The target was a restriction endonuclease type IV Mrr domain-containing protein from Nitrososphaerota.

Target sequence: MDSSISIPDEHKGLVRKLMEHFESMGLIVTCACSGYVDCEKVKIFEPDVRARDVNQELDYIGEAKTCGNINNQYTKQQFQEFANKVMTSGKSIGKDVPFYIIISKGCESELHQVLIELGLENRKNIHII

Starting antibody Fv, numbered sequentially along each chain: VH: QVQLLESGAELARPGASVKLSCKASGYDFTDFYMQWVRQRPGQGLEWIGAIYPYDGDARYSQKFKGKATLTADTSSSTASMQLSSLASEDSAVYYCARSGPALEYWGQGTSVTVSS VL: DIQMTQSPSSLSASLGGKVTITCKANQDIINLLAWYQHKPGKGPRLLIYYASYLKSGISSRFSGSGSGRDYSFSISNLEPEDAATYYCLQHYRRPVTFGGGTKLEIK

The predicted pose of the binder on its target:
């Protein structure tokens, strides 16, 4: 980890990569913590990015975590709620909302262990990038 | 089918307060922001604020801070807006609207008339 | 705040015709623009979102286009029930802001 990079700057960089990933999939990014309108929450948790497949009317949510912010109670609750979100309207009603996670380089094992602890390691709607 | 039913017309004197309600049905009330918009006579539409009913997190246009207070009652699926210290310029039609792509579903509007 | 300039403020058109309404933002809104129909005594009705996407259940006679700061909305094959006031809305940044409206009369 480069000690000259603050956590807020590293997080912003991860959010930008997440937005670019959604755009590369042909999705429209509808909100983000980088100056867009605020994202609609899942319970009390506001995703870092939301995007939409307009033709399917299917929402996507994305969350960025730096290494120091993966293994804590807030993140565990957040991941559980995001992983369990289903569409409640539109022609994709009842489908799982795809949940994309991006993390800082070097903490992949920590993320995997948290997902195992939460029982989420085999969820098809979770995507790590 | 999403429906938003707003409360009836209000007549108030300057300095009074009124509370407008918006009852939602046809969707999970806690999953979406409820937005509030007004239209003064002969004028366009103006955003007031939004509330997230799950946790009561309310956000306001700077112009309406101190004027409007947003609340939500999840047991009755009802969003409310209180307008305080009413003045003649607060006479308008007030709409609630559920978020989606943009402001997706709207109530029919509540007329508020402030006169001496 | 993002300012939306909508033109024209009013217009008249014949049944079966076509009209076009425009909105211009004072900054790029990256296609996060919606179009509404508003009739007296009713709430606005969403027609188009993300600049060009037709809401489910809305007639394909309505269409939208544009990018950046410049957006257009059209109604083809005009019907009597299209008489209404039309608004654009930017939903890119808070506060979300509306155009000044266009009153359409069918003659």

Every structure and binding outcome here came from computation, not experiment.

The first trial put aspartate in place of H:Pro101, and the prediction classed it as strongly affinity-enhancing. (H: and L: mark the antibody's heavy and light chains; unprefixed residues are the target's.) The CDR-H3 proline had made no lasting contact, whereas aspartate lay against Arg52 and formed a salt bridge. That pairing apparently outweighed L:Tyr50's lost contact with Arg52, and this design became the incumbent.

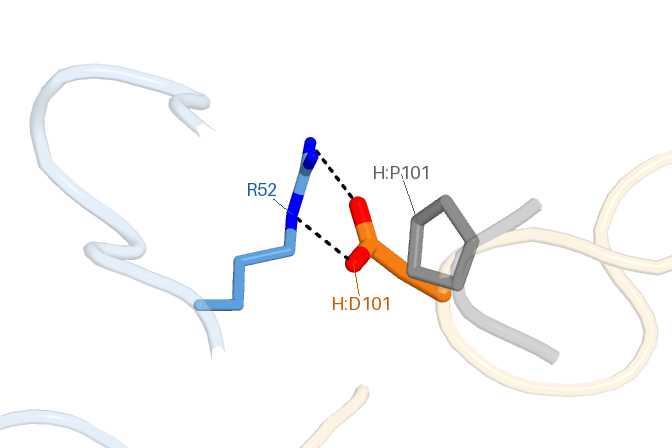
Aspartate in place of H:Pro101 near Arg52, with the old side chain gray, the new one orange and the target blue. In every panel, a dashed line is a polar contact in that particular model; the text counts only contacts that most of the models share.

Next came tyrosine in place of H:Phe32 with glutamine in place of L:Tyr53, which hurt predicted binding badly. The new CDR-H1 tyrosine only grazed the target, while the CDR-L2 glutamine kept Val54 but gave up Ile28. The salt bridge from H:Asp31 to Lys85 also vanished, and either mutation could have been responsible.

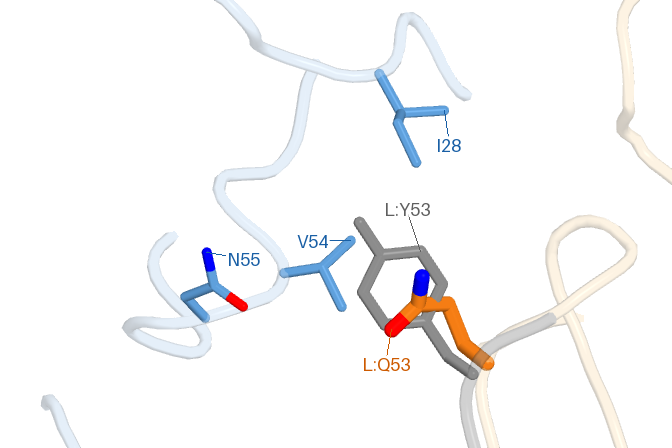
Glutamine in place of L:Tyr53, with Ile28, Val54 and Asn55.

Given asparagine in place of H:Asp55 and phenylalanine in place of L:Leu32, expected binding was greatly diminished. Neutral asparagine in CDR-H2 lost the salt bridge to Lys41, and the bulkier CDR-L1 residue traded Tyr36 for Thr30 and Val37. The antibody shifted, making new contacts but breaking the bridges from H:Asp57 to Lys41 and H:Arg59 to Asp38.

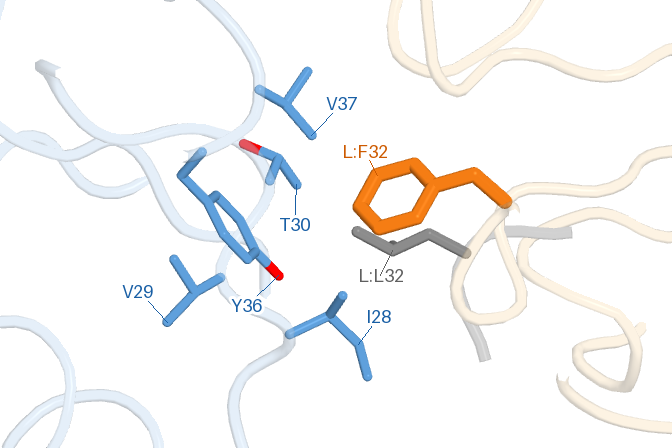
Phenylalanine in place of L:Leu32, with Thr30, Tyr36 and Val37.

For the variant with isoleucine in place of H:Tyr52 and methionine in place of H:Asp57, modelled binding strength shrank sharply. Isoleucine still touched Lys41 but lacked tyrosine's hydrogen bond to its backbone, and methionine offered nothing for aspartate's lost salt bridge. Nonpolar CDR-H2 side chains seemed poor partners for this lysine.

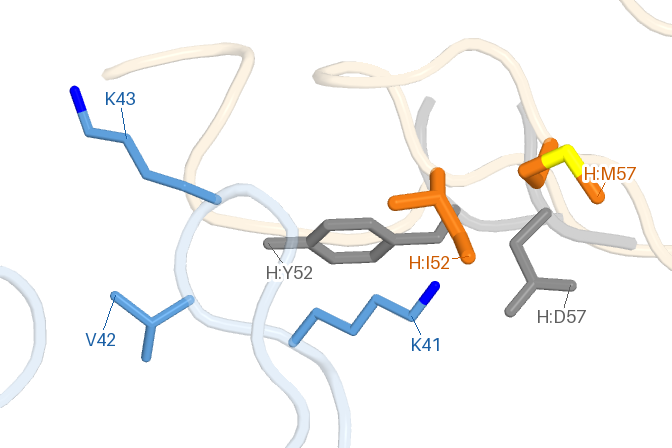
Isoleucine in place of H:Tyr52 and methionine in place of H:Asp57, with Lys41, Val42 and Lys43.

Relative to the incumbent, isoleucine in place of H:Asp101 was predicted to disfavor complex formation. It rested against Arg52 but could not form a salt bridge, suggesting that aspartate's charge mattered more than simply filling the space.

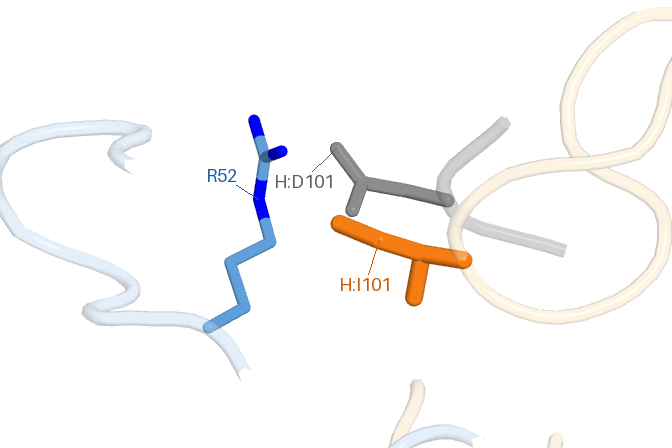
Isoleucine in place of H:Asp101, beside Arg52.

The mutant with serine in place of H:Arg59 was computed to be strongly affinity-reducing. This CDR-H2 arginine had bridged to Asp38 and Glu46, while the short serine held no stable contact. Reaching those acids was apparently worth arginine's closeness to the positive Lys41.

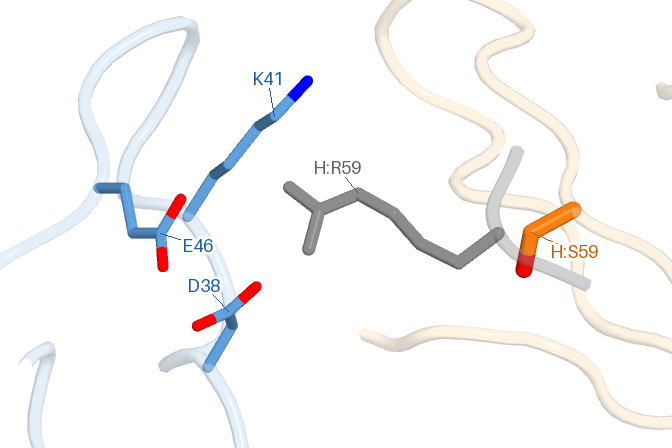
Serine in place of H:Arg59, with Asp38, Lys41 and Glu46.

Then came arginine in place of H:Phe32 with phenylalanine in place of L:Tyr92, which helped predicted binding. Where the old ring had only brushed Glu40, arginine formed a salt bridge. In CDR-L3, phenylalanine preserved the packing against Tyr36 and the main-chain hydrogen bond with Val37. The new bridge was a plausible explanation, though neither mutation was tested alone, and both joined the incumbent.

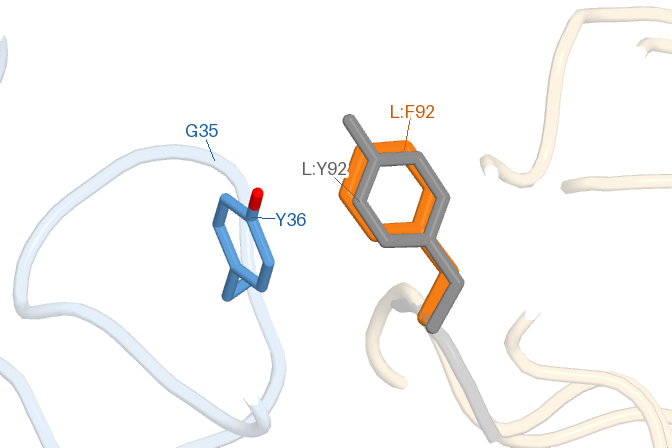
Phenylalanine in place of L:Tyr92, with Gly35 and Tyr36.

With leucine in place of L:Tyr50, binding was expected to be much diminished. The CDR-L2 tyrosine had spanned Ile28, Thr30 and Val54, but leucine reached only Ile28, and neighboring L:Tyr49 lost Val54 too. This patch seemed to need the breadth of a ring.

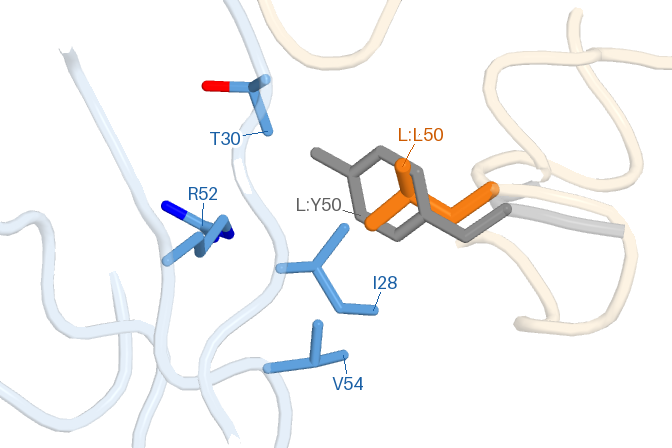
Leucine in place of L:Tyr50, with Ile28, Thr30, Arg52 and Val54.

For arginine in place of L:Leu32 plus valine in place of L:Tyr50, predicted binding strength fell steeply. Arginine kept Tyr36 and added a hydrogen bond to the Val29 backbone, but valine, like leucine before it, retained only Ile28. Elsewhere, L:Ile30 left Tyr36 and H:Arg59 lost its bridge to Glu46, so the missing ring may have been only part of the cost.

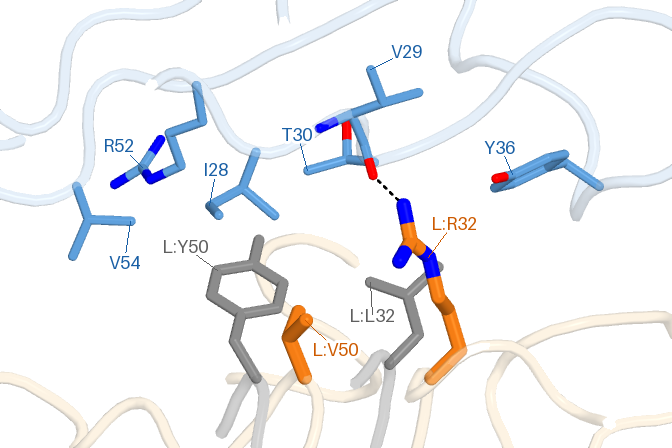
Arginine in place of L:Leu32 and valine in place of L:Tyr50, with Ile28, Val29 and Tyr36.

Compared with the incumbent, glutamine in place of L:Leu32 seemed to disfavor the modelled complex. Leucine had nestled against Tyr36, while the polar glutamine merely skimmed Val29 and Thr30. Heavy-chain changes probably contributed: H:Arg59 lost its salt bridges, and H:Arg32 approached the like-charged Arg50 and Arg52.

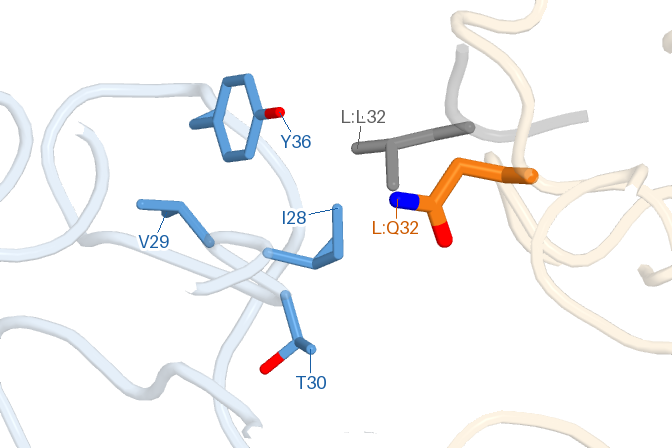
Glutamine in place of L:Leu32, with Val29, Thr30 and Tyr36.

Valine in place of H:Asp101 was classed as affinity-reducing in the prediction. Like isoleucine, it touched Arg52 without pairing with its charge. The antibody also moved on the target, separating H:Arg32 from Glu40 and H:Arg59 from Asp38.

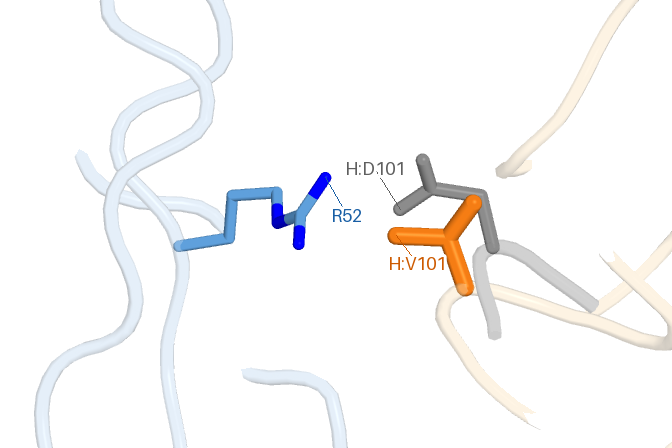
Valine in place of H:Asp101, beside Arg52.

The next trial, tryptophan in place of H:Tyr52, helped computed binding greatly. Tyrosine's hydrogen bond to the Lys41 backbone gave way to one with the Lys43 backbone, and the larger ring covered Glu40 as well as Lys41. Nearby, H:Tyr33 gained a hydrogen bond to the Cys39 backbone. Tryptophan probably suited the site by combining a broad surface with a hydrogen-bond donor, which isoleucine had lacked. It was carried forward.

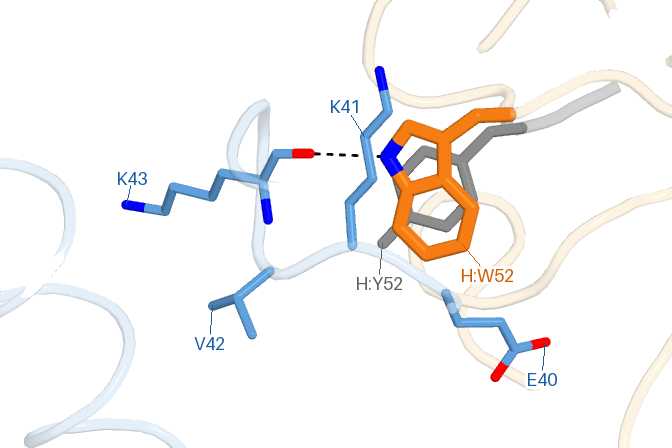
Tryptophan in place of H:Tyr52, with Glu40, Lys41 and Lys43.

Given methionine in place of L:Ile30, expected binding was essentially unaltered. This CDR-L1 position went from packing against Tyr36 to glancing contact with it and Glu23. New contacts, including L:Leu32 with Thr30 and L:Phe92 with Gly35, may have compensated. The incumbent kept its isoleucine.

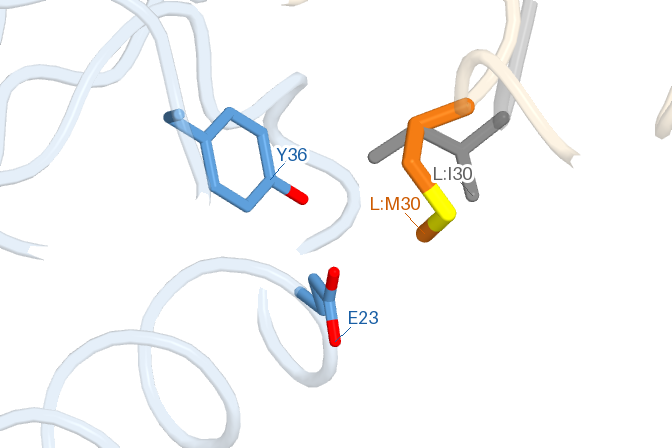
Methionine in place of L:Ile30, with Glu23 and Tyr36.

With lysine in place of H:Tyr54 and phenylalanine in place of H:Ser99, predicted binding strength shrank. Lysine kept the CDR-H2 contacts with Lys43 and Ile44, and the CDR-H3 phenylalanine, like serine, hardly reached Glu40. A positive charge beside Lys43 may have been costly, as may H:Tyr33's lost hydrogen bond to Cys39, but the contacts gave no clear answer.

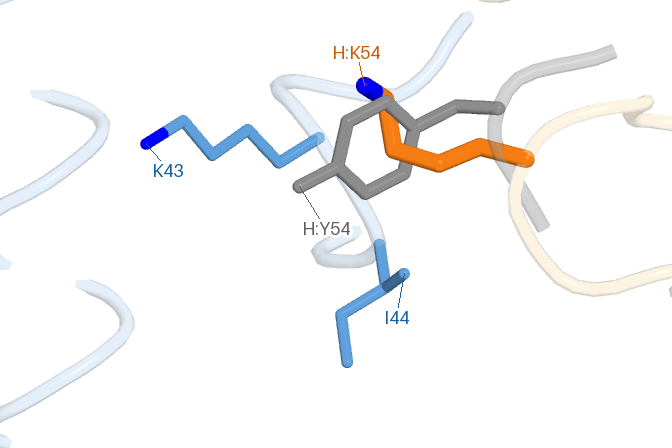
Lysine in place of H:Tyr54, with Lys43 and Ile44.

Against the incumbent, serine in place of L:Tyr50 with tryptophan in place of L:Phe92 was predicted to disfavor association. Tryptophan kept phenylalanine's contacts and extended to Met19 and Val29. Serine, however, gave up Thr30 and Val54 and scarcely met Ile28, while L:Ile30 and L:Leu32 came away from Tyr36. These losses apparently outweighed the added packing.

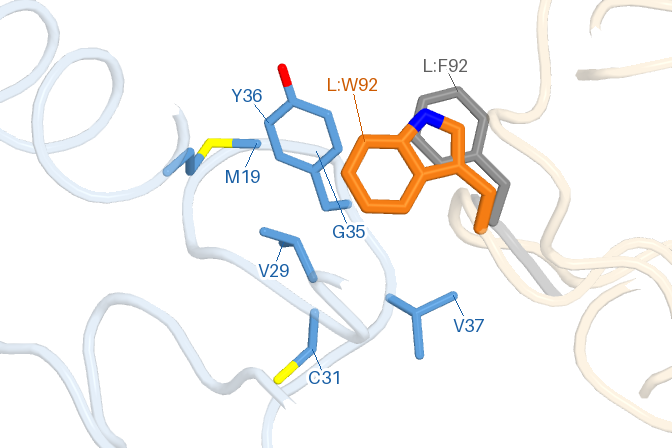
Tryptophan in place of L:Phe92, with Met19, Val29, Tyr36 and Val37.

The mutant carrying phenylalanine in place of L:Tyr49 and glutamate in place of L:Arg93 was computed to be roughly affinity-neutral. The framework ring still met Val54 without its hydroxyl. In CDR-L3, glutamate lost arginine's packing and hydrogen bond to the Gly35 backbone, perhaps offset by new packing between H:Arg59 and Asp38. Neither mutation was kept.

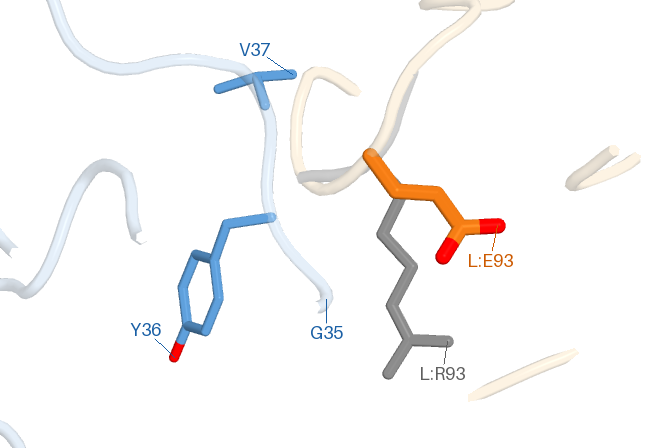
Glutamate in place of L:Arg93, with Gly35, Tyr36 and Val37.

Another trial paired tryptophan in place of H:Asp55 with asparagine in place of L:Arg94, and it hurt predicted binding. Tryptophan exchanged the Lys41 salt bridge for contact with Ile44, while the CDR-L3 asparagine lost arginine's bridge to Asp38. H:Arg59 also parted from Glu46. The nonpolar contact seemingly could not repay the lost charge pairs.

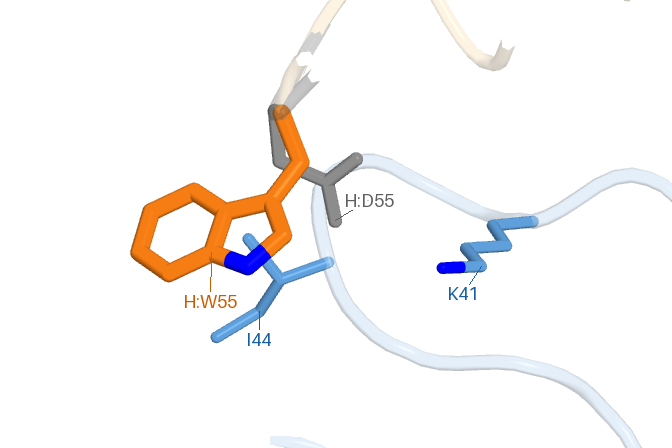
Tryptophan in place of H:Asp55, with Lys41 and Ile44.

The best design overall carried aspartate in place of H:Pro101, arginine in place of H:Phe32, phenylalanine in place of L:Tyr92 and tryptophan in place of H:Tyr52. It was predicted to bind far better than the starting antibody, with a confidently modelled interface.

Final sequence: VH: QVQLLESGAELARPGASVKLSCKASGYDFTDRYMQWVRQRPGQGLEWIGAIWPYDGDARYSQKFKGKATLTADTSSSTASMQLSSLASEDSAVYYCARSGDALEYWGQGTSVTVSS VL: DIQMTQSPSSLSASLGGKVTITCKANQDIINLLAWYQHKPGKGPRLLIYYASYLKSGISSRFSGSGSGRDYSFSISNLEPEDAATYYCLQHFRRPVTFGGGTKLEIK

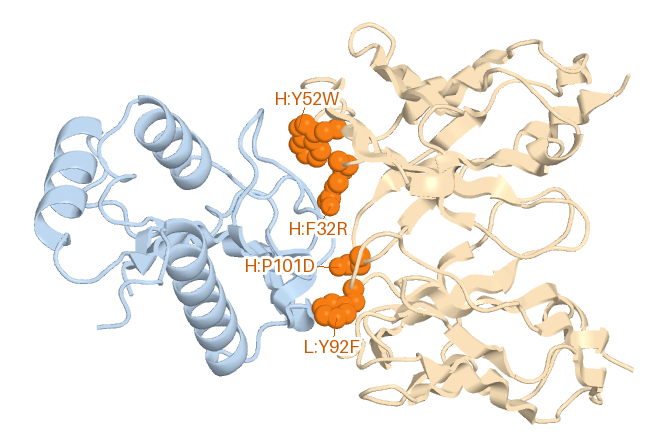
The whole final complex, with the target pale blue, the antibody pale orange and the mutated side chains as orange spheres.

On the heavy-chain side, the predictions favored matched charges. Aspartates at H:101 and H:31 met Arg52 and Lys85 respectively, and those at H:55 and H:57 met Lys41. Arginine at H:32 paired with Glu40, and arginine at H:59 with Asp38 and Glu46. At H:52, the preference was for a large aromatic that could cover Glu40 and Lys41 while hydrogen-bonding to the target's backbone.

On the light-chain side, they mainly favored packing: tyrosine at L:50 across Ile28, Thr30 and Val54, with leucine at L:32 and an aromatic at L:92 against Tyr36, alongside L:Arg94's bridge to Asp38. Positions L:30, L:49 and L:93 tolerated the mutations tried. The changes to avoid were trading salt bridges for neutral side chains, shrinking L:Tyr50 and disturbing L:Leu32, even when new contacts appeared in return.